The target is a cytoplasmic protein.

Target sequence: MDPAQLERLVTVVMPYGKHKGTAIADLPGNYLNWFAREGFPPGDIGRLLALMHEIDHNGLSHLLVPLRAARKG

Starting nanobody (VHH), numbered sequentially along the chain: EVQLVESGGGLVQPGRSLTLSCAASGFTSSFRTDGWYRQAPGKQRELVAAIVAILTKYADSVKGRFTISRDNAKNSIYLQMNSLRPEDTALYYCARRQRVGGYIIQVWGQGTQVTVSS

The predicted pose of the binder on its target:
């Protein structure tokens, strides 16, 4: 796993649904948990959602803060 | 179909080191959490260390002494345990949490015993 995949969590946005336009890294945990229960969608978006879910599940979301700051900048 | 097999446990004196290995076989997803857990007699199983992507997490009791790593090419997960103490005595389990067919599953190994005798 290279660090570029983590960067994608803060740059790729949700393309549809209640949180359309929100960066994957900023999605609420309960929304990610819903996908975990119902099944992640296929393709690249599902992979990123699953990665973000694992980071969130392990309580490691705070480690994405520097990447979020860079994105704003 | 996913199997995890731990190795490297044993009896060691306090202050010594051990390296635990976990060989994984079967389907492996691109994004997953690998971890080491331990359970001492009469206690609940507790997380020791976890790795997701390049991010790592450790129990407070092992920070600075234990290091989790993995080698994706070998499909193997490692726990380097330094400065072992009698309270590290436990059955150590490798665990993997990964996506299969859009769903998350968790798989456990059988465990390897680490005994630190004073």
């Amino acid at each position: 796993m290279d660090p570029a995949q983590l960067e994608r969590l803060v740059t790729v946005v949700m393309p549809y649904g209640k949180h359309k336009g929100t960066a994957i890294a900023d999605l609420p945990g309960n929304y990610l948990n819903w996908f975990a229960r119902e099944g992640f969608p296929p393709g690249d978006i599902g992979r990123l959602l699953a990665l973000m879910h694992e980071i969130d599940h392990n309580g490691l979301s705070h480690l994405l803060v520097p990447l979020r700051a860079a994105r704003k900048g | 179909e996913v199997q995890l097999v731990e190795s490297g446990g044993g009896l060691v004196q306090p202050g010594r080191s051990l390296t635990l290995s976990c060989a994984a076989s079967g389907f492996t997803s691109s994004f997953r959490t690998d971890g080491w857990y331990r359970q001492a007699p009469g206690k609940q199983r507790e997380l020791v260390a976890a790795i997701v992507a390049i991010l790592t997490k450790y129990a407070d009791s092992v920070k600075g002494r234990f290091t989790i790593s993995r080698d994706n090419a070998k499909n193997s997960i490692y726990l380097q345990m330094n400065s072992l103490r009698p309270e590290d005595t436990a059955l150590y389990y490798c665990a993997r949490r990964q996506r299969v067919g859009g769903y998350i599953i968790q798989v456990w190994g059988q465990g390897t015993q680490v005994t630190v005798s004073s």

All structures and all changes in binding described here are computed predictions, and none has been checked by experiment.

The first mutant is R99->S, in the binder's CDR3, where the arginine lies against target F40 and hydrogen-bonds to the backbone of target P41. Predicted binding is stronger, and the substitution is kept. Serine only grazes target F40 and A50, but binder I104 gains a contact with target H53. Removing the long side chain may let the loop settle more comfortably.

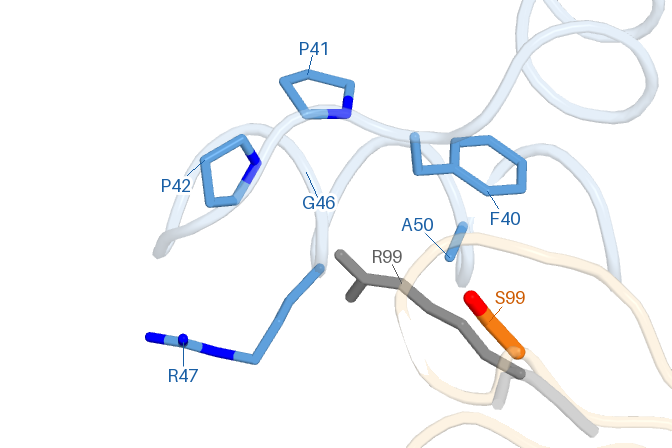
R99->S near target F40, P41 and A50, with the old side chain in gray, the new one in orange and target residues in blue. Throughout, dashed lines are the polar contacts of just the one model drawn; some don't hold up in repeat predictions, and the text doesn't count them.

K57->L changes a CDR2 lysine that hydrogen-bonds to the backbone of target N58 and rests on target L60. This mutant is predicted to bind far worse than the best design so far, so K57 stays. No reliable bound structure emerges. Leucine could suit the nonpolar L60, but its side chain cannot donate a hydrogen bond, which may account for the loss.

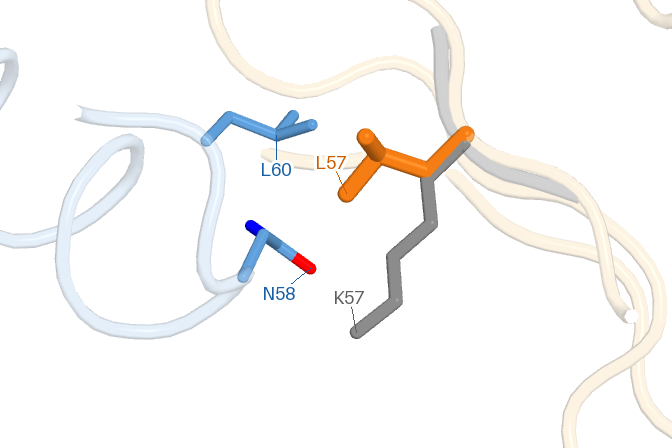
K57->L beside target N58 and L60.

T56->L + R97->Q alters two binder loops. T56 in CDR2 only brushes target L60, while R97 in CDR3 forms a salt bridge with target E54, hydrogen-bonds to target H53 and lies against target H57. Predicted binding is much weaker, and both substitutions are dropped. The binder cannot be placed with confidence. Loss of the charge pair is a plausible cause, although neither change is tested alone.

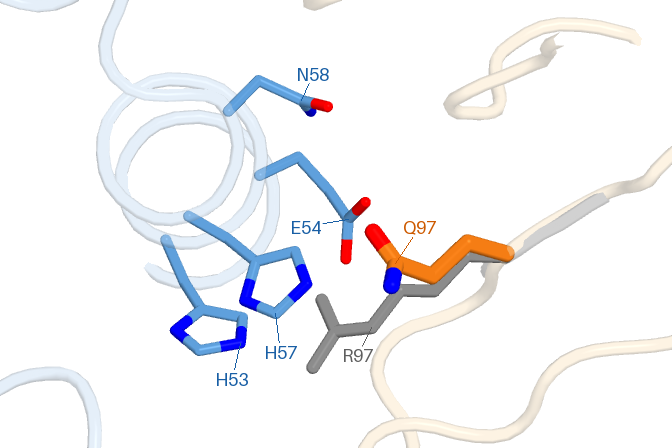
The R97->Q substitution with target H53, E54, H57 and N58.

V52->I lengthens a CDR2 side chain that touches target I55. The mutant is predicted to bind worse, and valine is retained. Isoleucine meets target E54 and N58 instead, while binder T33 loses its hydrogen bond to target N58 and binder F31 loses contact with target Q5. The extra carbon appears to crowd the neighboring polar contacts.

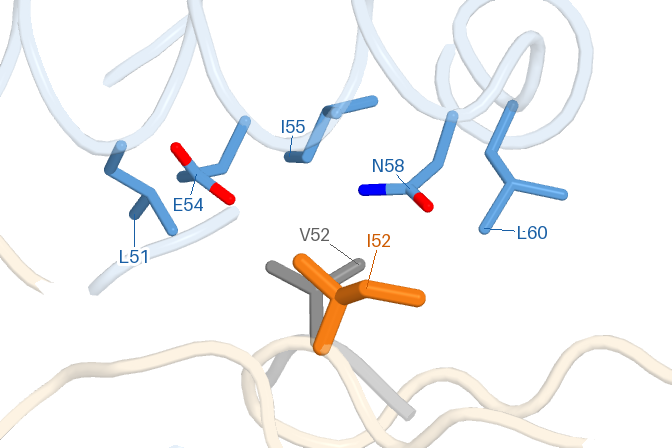
V52->I among target L51, E54, I55 and N58.

In CDR3, Y103->H replaces a tyrosine that lies over target E38 and G39 and hydrogen-bonds to the E38 backbone. Predicted binding is about the same, and the substitution is not carried forward. Histidine makes only glancing contact with those residues, which suggests that the tyrosine's interactions there contribute little.

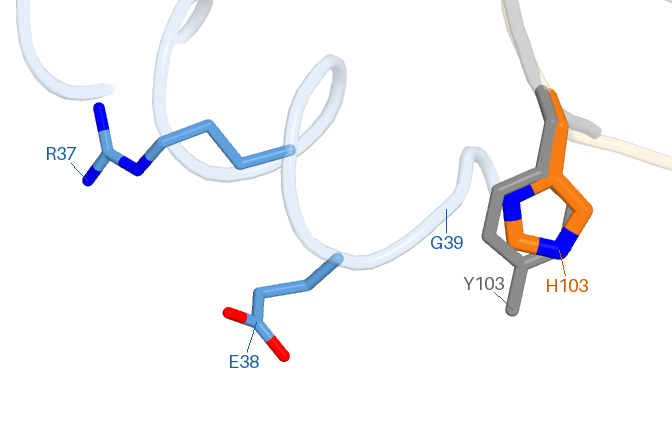
Y103->H next to target R37, E38 and G39.

A50->F puts an aromatic ring on a binder CDR2 position where alanine just reaches target N58. Predicted binding is far weaker, so alanine stays. With no dependable model of the complex, the new contacts are unknown, but there is probably too little room for the ring.

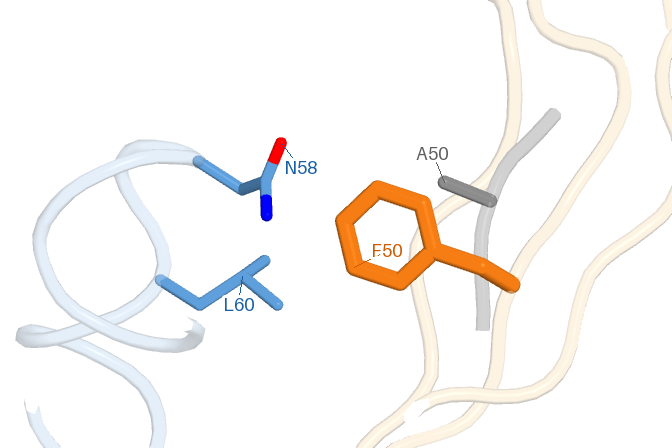
Binder A50->F with target N58 and L60.

S99->R + I104->D changes two CDR3 residues. S99 lightly touches target F40 and A50, and I104 sits against target A36, F40 and H53. The pair is predicted to bind much worse and is discarded, with no trustworthy bound arrangement to inspect. Because arginine restores the starting residue, this mutant differs from the start only at binder position 104. That points to the aspartate, whose charge is likely costly to bury against a largely nonpolar patch.

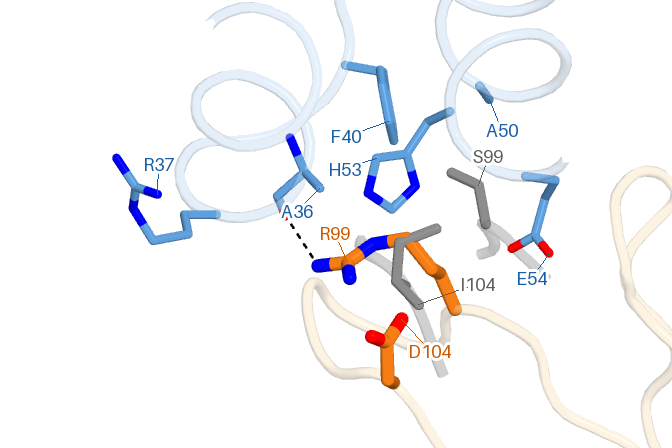
S99->R + I104->D with target A36, F40, A50 and H53.

F31->I exchanges a CDR1 ring that contacts target M1, Q5, R47 and L51 for a smaller, branched side chain. Predicted binding is stronger, making this the best design so far. Isoleucine gives up target M1 and Q5, keeps R47 and L51, and adds target A50. A compact aliphatic group seems to fit this face of the helix better than a flat ring.

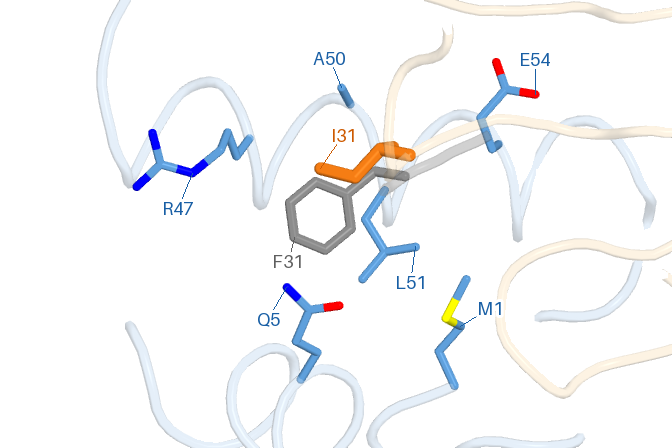
F31->I amid target M1, Q5, R47, A50 and L51.

I31->Y changes the same binder position, now seated on target R47, A50 and L51. The mutant is predicted to bind worse, and I31 remains. Tyrosine contacts target M1, Q5, R47 and L51, as phenylalanine does, and adds a hydrogen bond to Q5. Both rings miss target A50, so a close fit to the helix may matter more than reaching the target's N-terminus.

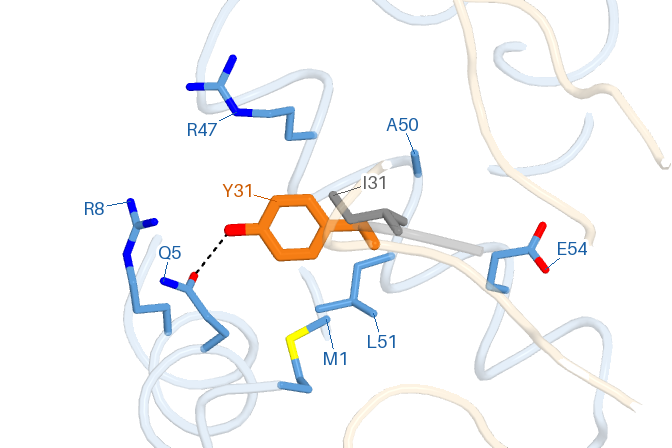
I31->Y with target M1, Q5, R47, A50 and L51.

V52->D introduces a charge in CDR2, where valine is in loose contact with target L51, E54, I55, N58 and L60. Predicted binding is much weaker, and the substitution is rejected. The bound position is uncertain, but a carboxylate would probably be poorly accommodated among nonpolar side chains and beside the like charge of target E54.

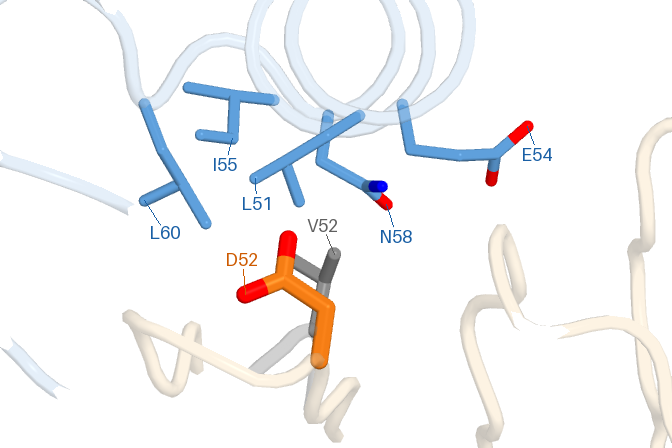
V52->D surrounded by target L51, E54, I55, N58 and L60.

One residue along the binder, A53->K replaces an alanine that only skims target M1. This mutant is predicted to bind far worse and is set aside. It gives no reliable complex, and the faint original contact does not explain so large a loss. Lysine's length or charge may be hard to accommodate.

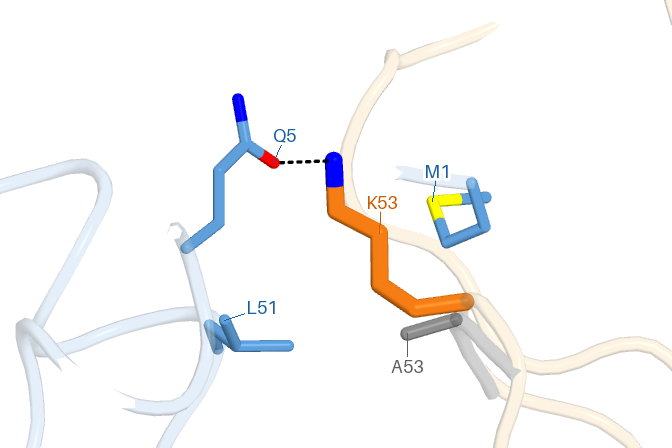
A53->K near target M1, Q5 and L51.

T33->H affects the CDR1 threonine that hydrogen-bonds to target E54 and N58. Predicted binding is far weaker, so threonine is kept. The mutant has no well-defined placement on the target. Histidine can form hydrogen bonds too, but its bulkier ring is unlikely to reproduce the geometry of a short hydroxyl side chain.

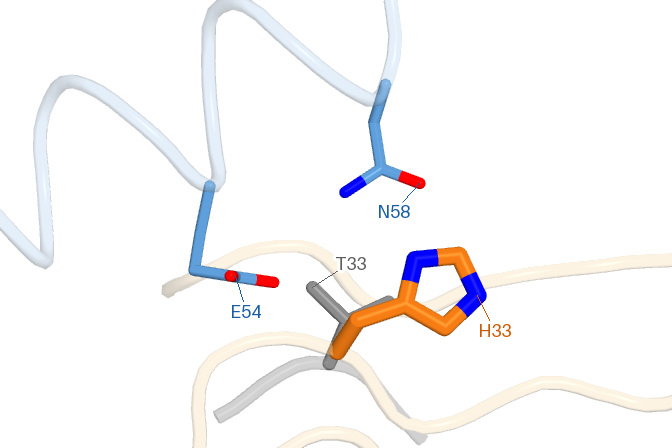
T33->H facing target E54 and N58.

S30->D adds a negative charge at a CDR1 position with no consistent target contact. The mutant is predicted to bind better and becomes the best design so far. Aspartate has no steady partner in this model either, although binder R97 now packs against target H53. The contacts do not clearly explain the gain; attraction to target R47, which lies against neighboring binder I31, is one possibility.

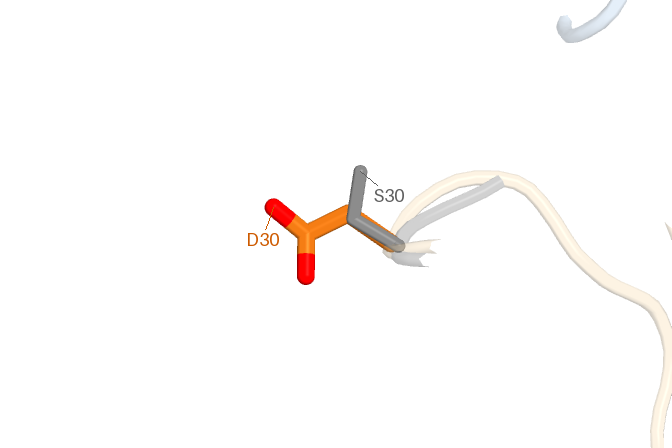
S30->D, with no target residue close enough to be drawn.

K57->Y returns to the binder lysine that touches target L60 and hydrogen-bonds to the backbone of target N58. Predicted binding is much weaker, and lysine stays. The complex cannot be modelled with confidence. Since neither leucine nor tyrosine can stand in, the site seems to need lysine's flexible reach and terminal amine.

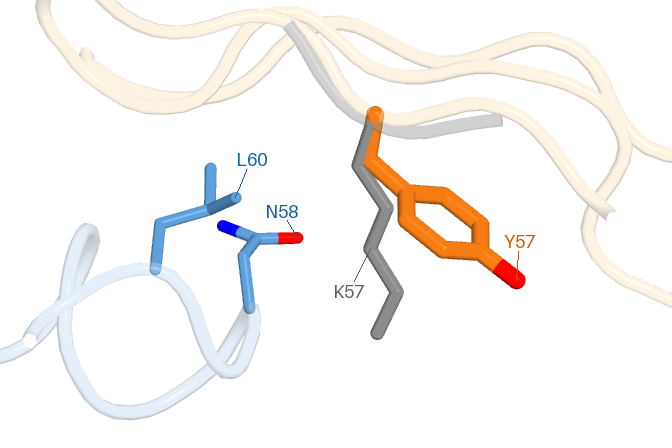
K57->Y alongside target N58 and L60.

I54->D replaces a CDR2 isoleucine that rests against target L6. The mutant is predicted to bind worse and is not kept. Aspartate loses L6 and only brushes target M1. In CDR3, binder R97 no longer packs against target H53, and binder I104 loses target A36 and H53. The nonpolar contact may therefore help hold the whole binder in position.

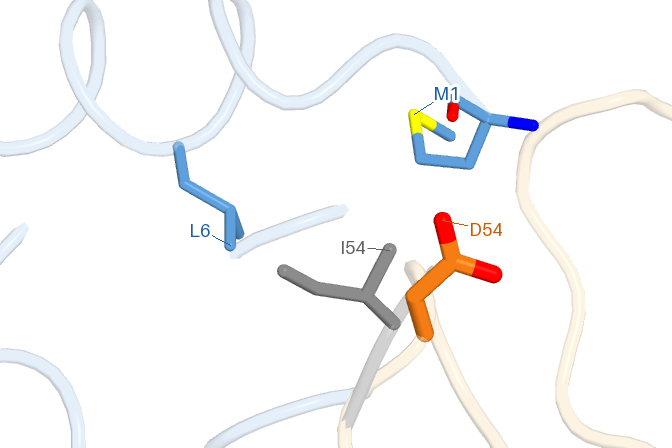
I54->D near target M1 and L6.

A50->S + K57->S places two serines in CDR2. Binder A50 is in marginal contact with target N58, while binder K57 bonds to that residue's backbone and lies on target L60. Predicted binding is far weaker, and neither substitution is retained. There is no dependable structure to examine. Losing the lysine would fit the other results at position 57, but an effect of A50->S cannot be excluded.

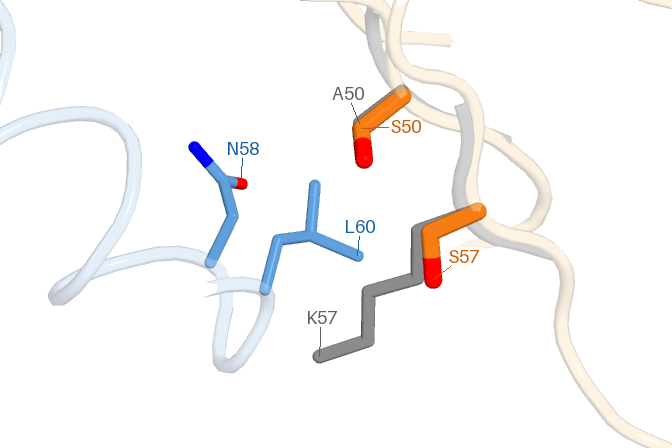
A50->S + K57->S with target N58 and L60.

S99->L + Y103->S redistributes bulk in CDR3, where S99 scarcely reaches target F40 and Y103 covers target E38 and G39. The mutant is predicted to bind better, and both substitutions are carried forward. Leucine nestles against target F40, R47 and A50, while S103 has no lasting contact. Binder I104 gains target E54 and loses A36, and binder R97 lets go of target H53. The leucine's new packing plausibly outweighs these losses, though the effects of the two substitutions are not separated.

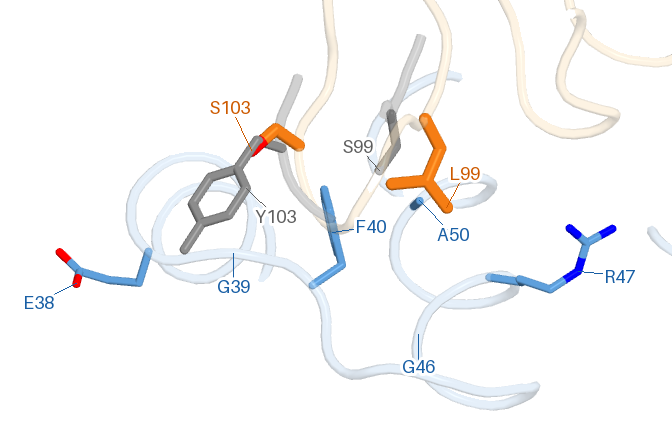
S99->L + Y103->S with target E38, G39, F40, R47 and A50.

G102->F adds a side chain to a CDR3 glycine whose backbone hydrogen-bonds to the backbone of target F40. Predicted binding is essentially unchanged, so glycine remains. Phenylalanine preserves that bond and lies against target G39, F40 and P42. The backbone pairing may be what counts here, since the added contact brings no clear benefit.

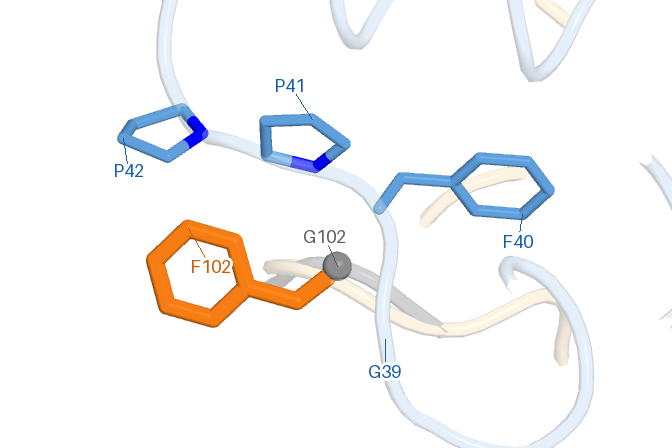
G102->F beside target G39, F40, P41 and P42.

The best design overall carries S30->D + F31->I + R99->L + Y103->S. It is predicted to bind far better than the start, and its interface is modelled with confidence.

Final sequence: EVQLVESGGGLVQPGRSLTLSCAASGFTSDIRTDGWYRQAPGKQRELVAAIVAILTKYADSVKGRFTISRDNAKNSIYLQMNSLRPEDTALYYCARRQLVGGSIIQVWGQGTQVTVSS

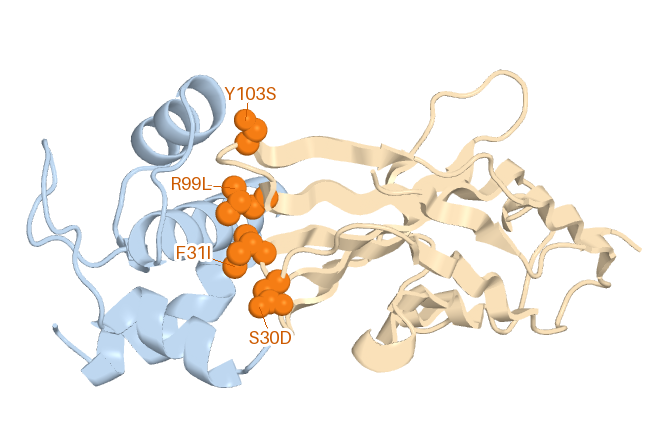
The final complex, with the target in pale blue, the binder in pale orange and the side chains that differ from the start as orange spheres.

For this target, the predictions favor aliphatic packing around a well-fitted polar center. At that center, binder T33 offers a small hydroxyl to target E54 and N58, binder K57 reaches the N58 backbone, and binder R97 pairs its positive charge with E54. Around it, binder I31 and L99 cover the patch formed by target F40, R47, A50 and L51, and binder I104 also leans on F40. In CDR2, V52 meets target I55, I54 meets target P3 and L6, and L55, which is never varied, meets target L6, I55, L60 and L63.

At the rim, the predictions favor aspartate at binder position 30, which forms a salt bridge with target R47 in the final model. Binder positions 102 and 103 are more permissive, with 102 holding target F40 through its backbone. The changes to avoid in the binder are added bulk at 33, 50, 52 and 53, aromatic rings at 31, negative charge at the nonpolar positions 52, 54 and 104, and replacement of K57 or, less certainly, R97.